This post follows an antibody Fv as it is redesigned, a few residues at a time, against ParE, a plasmid stabilization protein from Roseobacteraceae. ParE proteins are best known as the toxin half of toxin-antitoxin pairs. Every structure and outcome here is computed, not measured, so experiments could tell a different story.

Target, ParE: MRVVYLRSAAADLRWLRSYYGRVFPDGVPKARAAVRRMESLLLDNPFIGTATHRPEVRRLRIARTPFFVLYRPAPERIEILRVIDSRSLDSTIEAD

Starting design, heavy chain (HC) then light chain (LC): VH: QVQLVESGGGVVQPGGSLRLSCAASGFTFSSYNMHWVRQVPGKGLEWVAIIVDDDGEQYYADSVQGRFTISRDNSKKTLFLRMNSLRAEDTAVYYCAKKLGKGSLSYYWGQGTLVTVSS VL: DIQMTQSPSTLSASVGDRVTITCRASQGIYNYLAWYQQKPGKAPKLLIYKASTLESGVPSRFSGSGSGTEFTLTITSLQPEDFATYYCQQRYNSETFGQGTKVEIK

Computed backbone of the complex, before any changes:
Amino acid sequence: MRVVYLRSAAADLRWLRSYYGRVFPDGVPKARAAVRRMESLLLDNPFIGTATHRPEVRRLRIARTPFFVLYRPAPERIEILRVIDSRSLDSTIEAD
Amino acid sequence: QVQLVESGGGVVQPGGSLRLSCAASGFTFSSYNMHWVRQVPGKGLEWVAIIVDDDGEQYYADSVQGRFTISRDNSKKTLFLRMNSLRAEDTAVYYCAKKLGKGSLSYYWGQGTLVTVSS
Amino acid sequence: DIQMTQSPSTLSASVGDRVTITCRASQGIYNYLAWYQQKPGKAPKLLIYKASTLESGVPSRFSGSGSGTEFTLTITSLQPEDFATYYCQQRYNSETFGQGTKVEIK
Repeated sequence: MRVVYLRSAAADLRWLRSYYGRVFPDGVPKARAAVRRMESLLLDNPFIGTATHRPEVRRLRIARTPFFVLYRPAPERIEILRVIDSRSLDSTIEAD
Repeated sequence: QVQLVESGGGVVQPGGSLRLSCAASGFTFSSYNMHWVRQVPGKGLEWVAIIVDDDGEQYYADSVQGRFTISRDNSKKTLFLRMNSLRAEDTAVYYCAKKLGKGSLSYYWGQGTLVTVSS
Repeated sequence: DIQMTQSPSTLSASVGDRVTITCRASQGIYNYLAWYQQKPGKAPKLLIYKASTLESGVPSRFSGSGSGTEFTLTITSLQPEDFATYYCQQRYNSETFGQGTKVEIK
């Protein structure tokens, strides 16, 4: 089982990395570590996140950050669909 | 060789408390997320709790949230589950577990310890 | 929630027999189904995931088939070590087990 970032999630993550690198550079290493811990958690317990309106899609807050992921537990991989700041207007967007 | 040995199970009345222990050996304990899972006799496994190895974040199944506490002592290579406000539906064999590796669908686990909640 | 129903509940068989166990889901789960074997006093072992893919180290006499709502586990030549209880599990929206099928010696 592997964690895979779909195109939309990879774009979200690159944007967040660039933004926080300029504005909050001291926070970038902690955010990166939190993402790695979230990936480890999902590999260990794919259904740990909360259900969404789509039965195959779940939401999980990245611990100790304001970010959450929308993800899909598939038989052989965890598909990350979005990475969203919970404080933004976009926090209500669901994955396609 | 990985070994996980659970202890501390027993018979307890509803509303009671128990503390389960799991002694671990044969792997770098501090490097792994550790799990408690349970099985009601004649049923499948139910995940109970996980503790993350690097920051100690704890996650619980909805059925036990607020009543159970997972913890670990990395120096003693020991995992714990403190169970409070026990209910009849908590009756199960409790297993300490770790995944074979990242993304594995299989566990290493112990022999289990039986918890019976009855009046 | 998705309910998983196995049939039969108990099955008597002899060594060498072909054994078939059925699992039904209360709604479509595509191929998000796993099979487990459990012997008394032991934790369950994963046999099959994704409905038909054998876990590493599982003998080829085990096979799985089906999709959607109906799934089958087959053992083509039952061995003495195969007398156990078998569980199906859906992995579509959670991890829900069937009630189990006990395979006993005839």

Residues are numbered sequentially along each chain. In the starting model, the antibody sits over a ParE helix around Arg37 to Asp44, the loop that follows it, and nearby strands. HC Asn33 and His35 hydrogen-bond to the target's Asp44, and HC Trp47 packs against Asn45 and Ile48. In CDR-H2, the acidic HC residues Asp54, Asp55 and Glu57 face the target's Arg37 and Arg64. The light chain covers one edge: LC Tyr32 rests on Ala74 and Pro75, LC Lys50 pairs with Glu76, and LC Arg91 packs on Phe47.

Does HC Asp54 need its negative charge? The first design carries the mutation HC D54N in CDR-H2. Asp54 packs on the target's Arg37 and forms a salt bridge with it.

Result: predicted affinity hardly moves, and the starting design remains the current lead. Asn54 has no steady contact with the target. HC Asp55 also pairs with Arg37 in the starting model, which may be why the loss costs so little.

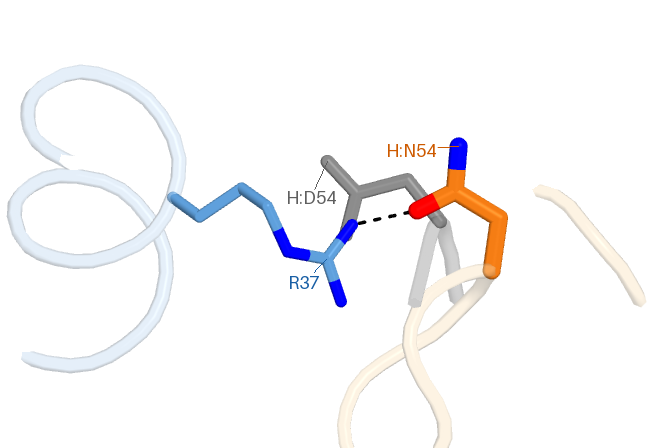
HC D54N, with the old side chain in gray, the new one in orange and the target's Arg37 in blue. In every panel, a dashed line is a polar contact in that particular model; a bond that most other predictions lack is treated as absent in the text.

What if a different CDR-H2 acid is neutralized? The mutation is HC E57Q. Glu57 packs on the target's Ala63 and Arg64 and forms a salt bridge with Arg64.

Result: the model again sees about equal binding, so the current lead stands. Gln57 still packs on Ala63 but loses its hold on Arg64. Since glutamine is close to glutamate in size, the charge itself probably adds little here.

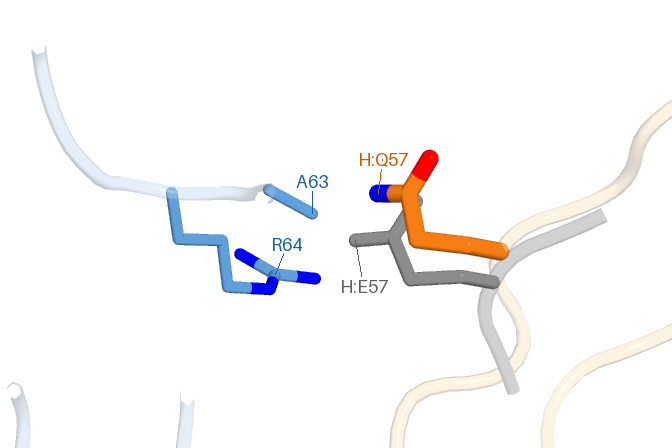
HC E57Q, shown with the target's Ala63 and Arg64.

Can CDR-H3 reach the target's helix with a different basic residue? The mutation is HC K102R. Lys102 is already positive but makes no steady contact with the target.

Result: this design is more likely to bind, by the model, and becomes the current lead. Arg102 forms a salt bridge with the target's Glu39 and packs on Leu43. Arginine's larger charged group is the likely reason it finds a partner where lysine did not.

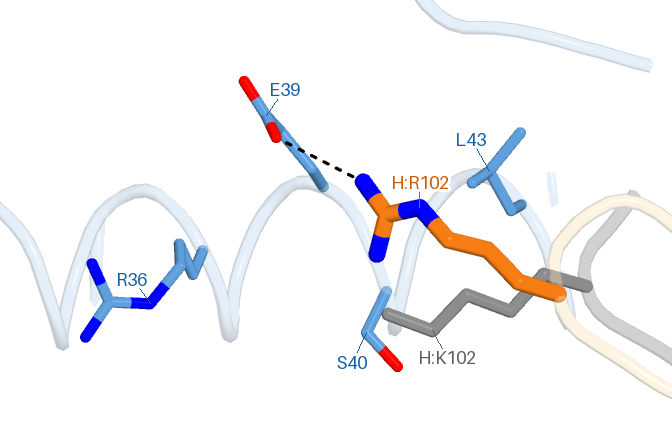
HC K102R, shown with the target's Arg36, Glu39, Ser40 and Leu43.

What happens when three loops change together? The mutations are HC D55R in CDR-H2, HC L100E in CDR-H3 and LC Y30S in CDR-L1. In the current lead, Asp55 forms a salt bridge with the target's Arg64, while HC Leu100 and LC Tyr30 have no steady contact.

Result: predicted binding is stronger, and all three mutations are carried forward. The contacts don't explain it. Arg55 packs on Arg64 but brings like charges together, and neither Glu100 nor Ser30 touches the target steadily. Nothing here shows which mutation helps.

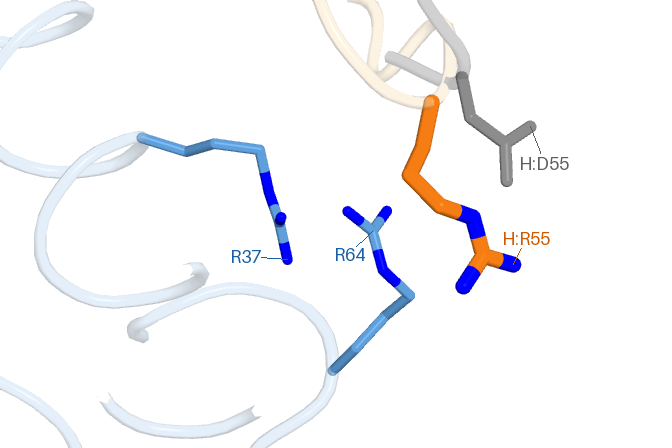
HC D55R, shown with the target's Arg37 and Arg64.

Would a neutral, polar side chain serve as well at HC 102? The mutation is HC R102Q. Arg102 holds the salt bridge with the target's Glu39 and packs on Leu43.

Result: a large predicted loss, so the current lead keeps Arg102. Gln102 hydrogen-bonds to the target's Ser40 instead, and HC Leu105 no longer packs on Met1. Losing the positive charge that faces Glu39 is the likely cause.

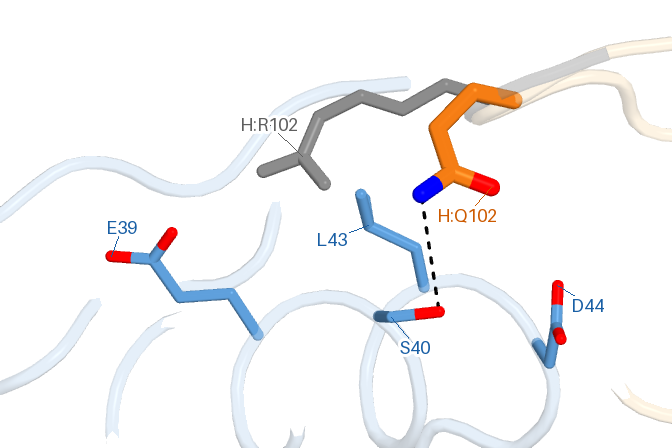
HC R102Q, shown with the target's Glu39, Ser40, Leu43 and Asp44.

How does CDR-H2 respond to a smaller residue at one position and an amide at another? The mutations are HC V52A and HC D54N. Val52 packs on the target's Arg37 and Leu41. Asp54 has no steady contact in the current lead.

Result: the pair is predicted to boost binding and becomes the current lead. Ala52 keeps both of Val52's contacts, and Asn54 now hydrogen-bonds to Arg37 and packs on it. Nearby, HC Glu57 gains packing on Leu41, HC Tyr59 moves from Leu41 to Leu60, and HC Arg55 no longer crowds Arg64. The smaller alanine may let the loop settle differently, but the two mutations can't be separated.

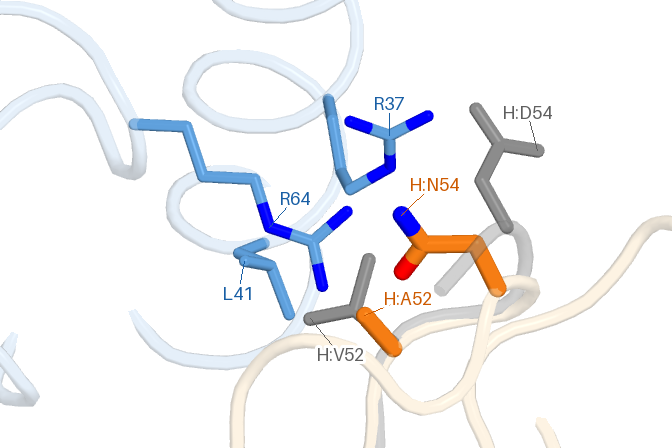
HC V52A and D54N, shown with the target's Arg37, Leu41 and Arg64.

Can another small polar residue stand in for HC Asn33? The mutations are HC N33T in CDR-H1 and HC G103S in CDR-H3. Asn33 hydrogen-bonds to the target's Ser40, including its backbone, and to Asp44, on which it also packs. Gly103 shares a backbone-to-backbone hydrogen bond with Met1.

Result: predicted affinity falls sharply, and the current lead is unchanged. The model can't place this design reliably, so there are no new contacts to read. Threonine lacks asparagine's amide, a plausible part of the loss, though G103S may share the blame.

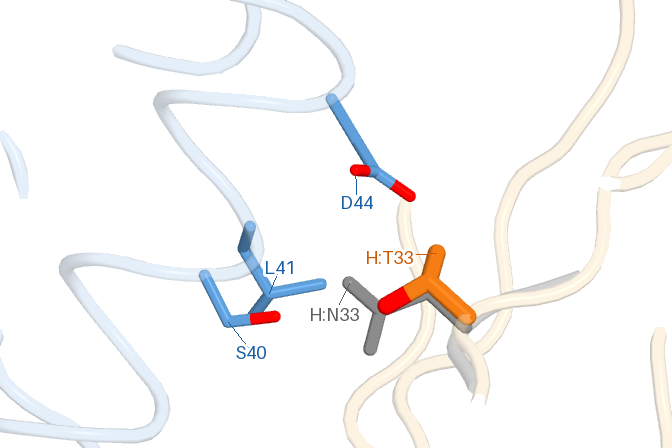
HC N33T laid onto the earlier design's pose, shown with the target's Ser40, Leu41 and Asp44.

Is a greasy side chain enough at HC 59? The mutations are HC Y59I in CDR-H2, HC K99S in CDR-H3 and LC N93Q in CDR-L3. Tyr59 packs on the target's Ile48 and Leu60, Lys99 packs on Asp44, and the backbone of LC Asn93 hydrogen-bonds to Arg58.

Result: this design is far less likely to bind, by the model, and is dropped. Its pose is too uncertain to interpret. Isoleucine is smaller than tyrosine and not aromatic, which may matter, but three changes at once leave the cause open.

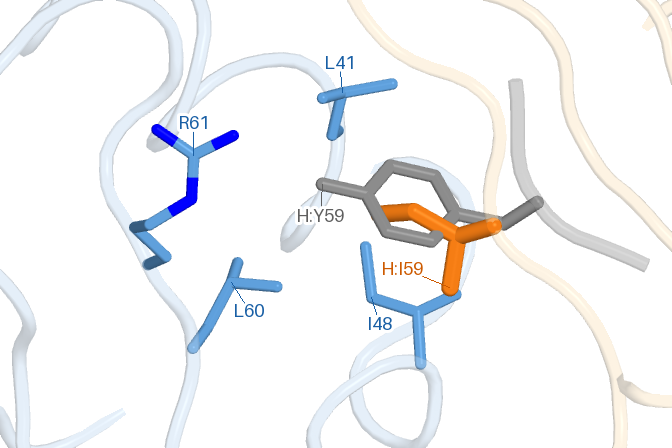
HC Y59I, shown with the target's Leu41, Ile48, Leu60 and Arg61.

Do two light-chain tyrosines need their hydroxyls? The mutations are LC Y32F in CDR-L1 and LC Y92F in CDR-L3. Tyr32 packs on the target's Ala74 and Pro75, while Tyr92 only grazes Phe47.

Result: predicted binding is about level, and the current lead keeps both tyrosines. Phe32 and Phe92 make the same contacts as before. The aromatic rings probably do most of the work, with the hydroxyls adding little.

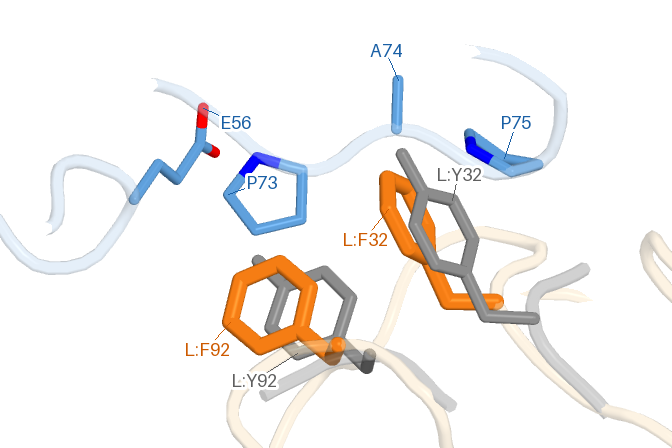
LC Y32F and Y92F, shown with the target's Glu56, Pro73, Ala74 and Pro75.

What if an acid returns to HC 54 while its neighbor loses its side chain? The mutations are HC N54D and HC R55G. Asn54 hydrogen-bonds to the target's Arg37 and packs on it. Arg55 has no steady contact.

Result: a predicted gain, and this design becomes the current lead. Asp54 packs on Arg37 and forms salt bridges with both Arg37 and Arg64, while Gly55 touches nothing steadily. An acid between two arginines is a sensible match, though removing Arg55's positive charge may help too.

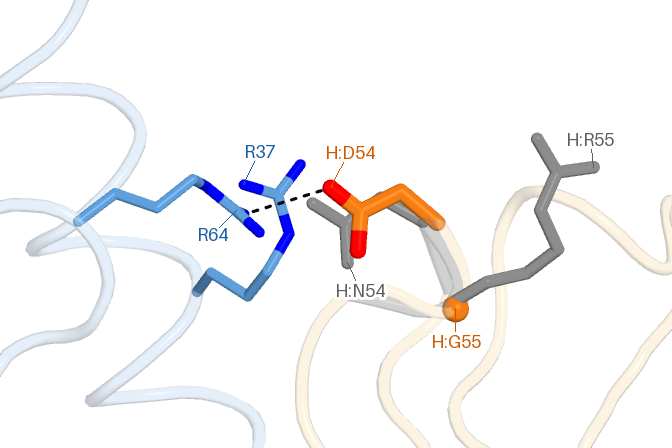
HC N54D and R55G, shown with the target's Arg37 and Arg64.

Can HC 59 be small and polar? The mutations are HC Y59S and LC N93V. Tyr59 packs on the target's Ile48 and Leu60, and the backbone of LC Asn93 hydrogen-bonds to Arg58.

Result: the pair is predicted to diminish binding greatly, so the current lead holds. Ser59 keeps Ile48 but loses Leu60, while Val93 keeps the backbone bond. HC Ala52 loses its packing on Arg37 and Leu41, HC Asp54 no longer packs on Arg37, and HC Arg102 comes close to Arg36, a like charge. Serine is probably too small to replace tyrosine's packing.

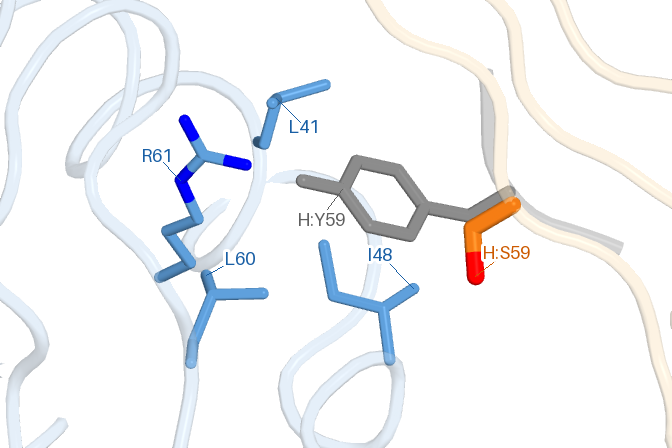
HC Y59S, shown with the target's Leu41, Ile48, Leu60 and Arg61.

Would an acid of nearly the same size work at HC 33? The mutations are HC N33D and LC E95D in CDR-L3. Asn33 bonds to the target's Ser40 and Asp44, and LC Glu95 packs on Phe47.

Result: predicted binding is much weaker, and neither mutation is kept. No dependable pose emerges. Aspartate replaces the amide with a negative charge, probably a poor neighbor for Asp44, although E95D could also contribute.

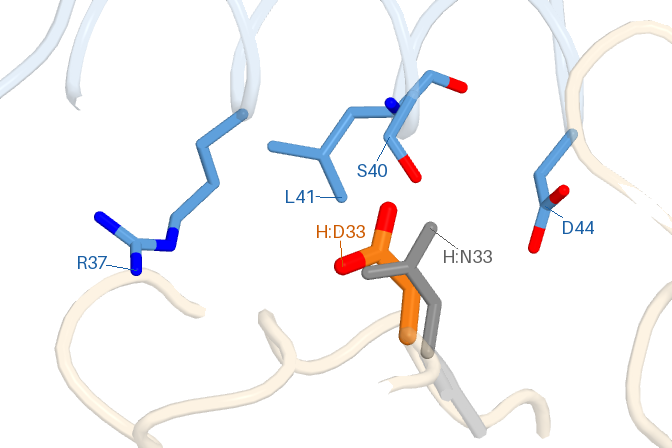
HC N33D laid onto the earlier design's pose, shown with the target's Arg37, Ser40, Leu41 and Asp44.

Is there room for a longer side chain at HC 56? The mutations are HC G56M in CDR-H2 and, once more, LC Y92F. Gly56 just brushes the target's Arg64, and LC Tyr92 has only a marginal contact with Phe47.

Result: no real change in predicted affinity, so the current lead stays. Met56 packs on Arg64, and Phe92 behaves like Tyr92. The extra contact may be worth little because methionine offers arginine no charge to pair with.

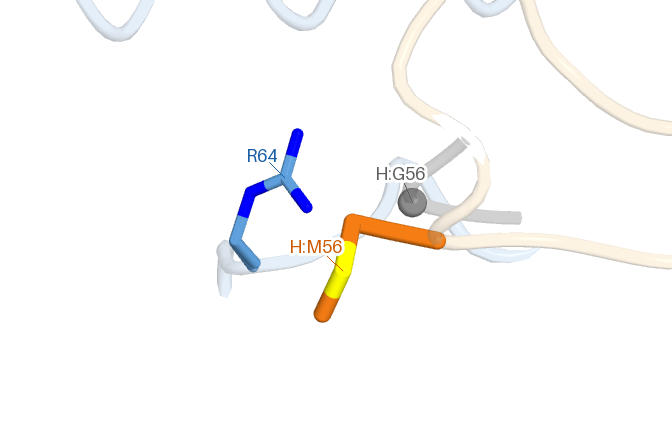
HC G56M, shown with the target's Arg64.

Could serine do the job at HC 33? The mutations are HC N33S and LC N93E. Asn33 still bonds to the target's Ser40 and Asp44, and the backbone of LC Asn93 to Arg58.

Result: the model predicts a steep drop in binding, and the current lead survives. Once again the pose can't be trusted. Like threonine and aspartate, serine lacks the amide, which is the likeliest common thread, though each of the three arrived with a second mutation.

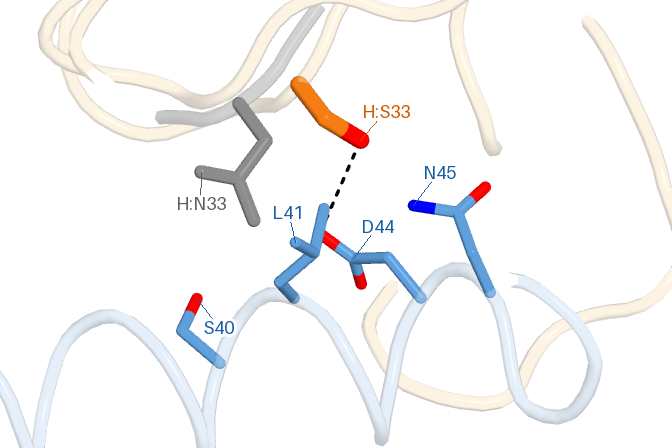
HC N33S, shown with the target's Ser40, Leu41, Asp44 and Asn45.

Do bulkier residues in CDR-H2 improve the fit? The mutations are HC A52M and HC E57Y. Ala52 packs on the target's Arg37 and Leu41, and Glu57 on Leu41 and Ala63.

Result: this design is less likely to bind, by the model, despite several new contacts. Met52 adds packing on Ser40, and Tyr57 hydrogen-bonds to Arg37 and Arg64 and packs on both. But HC Asp53 loses its salt bridge with Arg37, HC Asp54 its packing there, and HC Asn33 its bond to Ser40's backbone. The added bulk probably disturbs these neighbors. The current lead is kept.

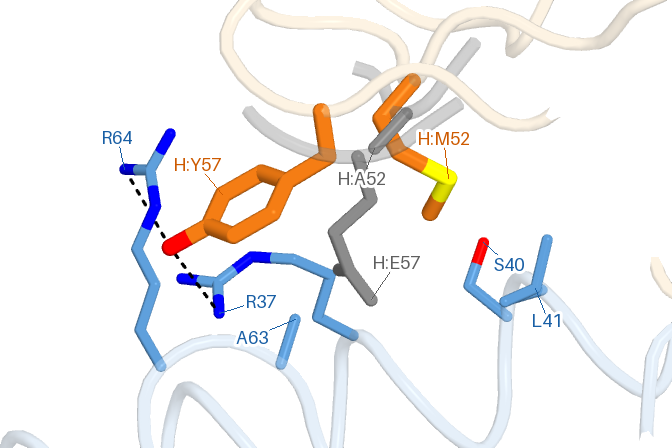
HC E57Y and A52M, shown with the target's Arg37, Ser40, Leu41, Ala63 and Arg64.

What does a reversed charge at HC 54 do, alongside changes in two other loops? The mutations are HC D54R, HC G103D and LC Y32W. Asp54 pairs with the target's Arg37 and Arg64, Gly103 shares its backbone bond with Met1, and LC Tyr32 packs on Ala74 and Pro75.

Result: predicted affinity drops heavily, and the current lead remains. Arg54 has no steady contact, Asp103 scarcely meets Met1, and Trp32 keeps only Pro75. HC Glu57 picks up a salt bridge with Arg37, but HC Asp53 loses its own. Arginine at 54 would probably be repelled by the target's arginines, though the other two mutations may also hurt.

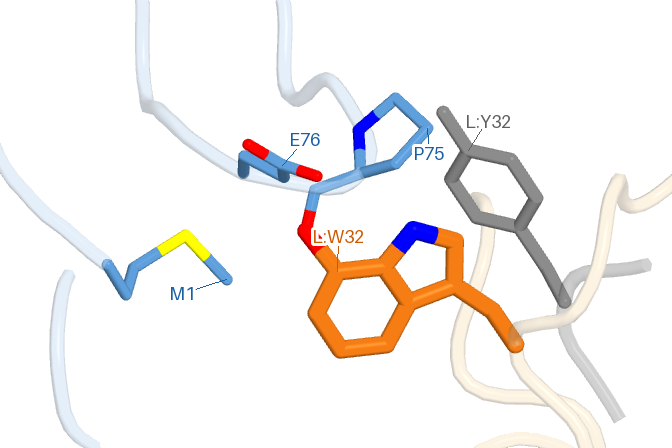
LC Y32W, with the old binder laid onto the new pose, shown with the target's Met1, Pro75 and Glu76.

The overall best is therefore the design that brought in HC N54D and R55G. It differs from the start by HC V52A, D55G, L100E and K102R and LC Y30S, with HC Asp54 back to its original identity. The model expects it to bind far better than the starting design.

Final design, HC then LC: VH: QVQLVESGGGVVQPGGSLRLSCAASGFTFSSYNMHWVRQVPGKGLEWVAIIADDGGEQYYADSVQGRFTISRDNSKKTLFLRMNSLRAEDTAVYYCAKKEGRGSLSYYWGQGTLVTVSS VL: DIQMTQSPSTLSASVGDRVTITCRASQGISNYLAWYQQKPGKAPKLLIYKASTLESGVPSRFSGSGSGTEFTLTITSLQPEDFATYYCQQRYNSETFGQGTKVEIK

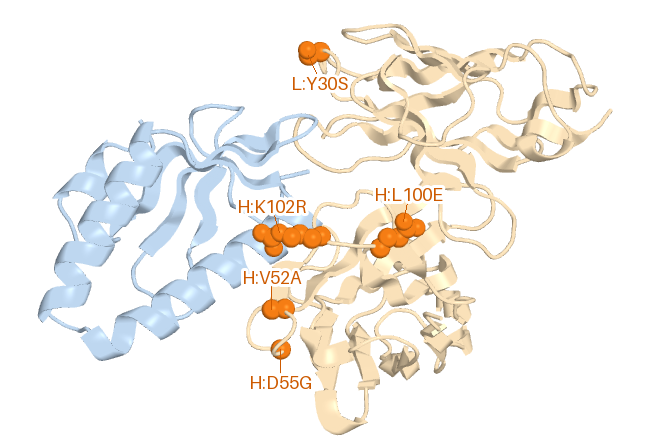
The whole final complex, with the target in pale blue, the binder in pale orange and the side chains that differ from the start as orange spheres.

What does this target want from a binder? The predictions favor a heavy chain that matches its charges. The clearest lesson is at HC 102, tested alone twice: arginine, facing Glu39, beats both lysine and glutamine. At HC 54, an acid suits Arg37 and Arg64. Asparagine is tolerated in some settings, while arginine appears only in a failing trio.

HC 33 seems to need asparagine, whose amide serves Ser40 and Asp44, and HC 59 seems to need tyrosine for packing on Ile48 and Leu60. Every replacement at these two positions fares far worse, though always in company. HC 52 appears to prefer a small residue, and HC 103 is best left as glycine. Lys99 also looks worth keeping near Asp44, on thinner evidence.

On the light chain, an aromatic ring at LC 32 suits Ala74 and Pro75, with phenylalanine as good as tyrosine. LC 93 is unresolved, because its mutations always came with riskier ones. The predictions advise against putting positive charge near Arg37 and Arg64, negative charge beside Asp44, or extra bulk in CDR-H2 just to gain contacts.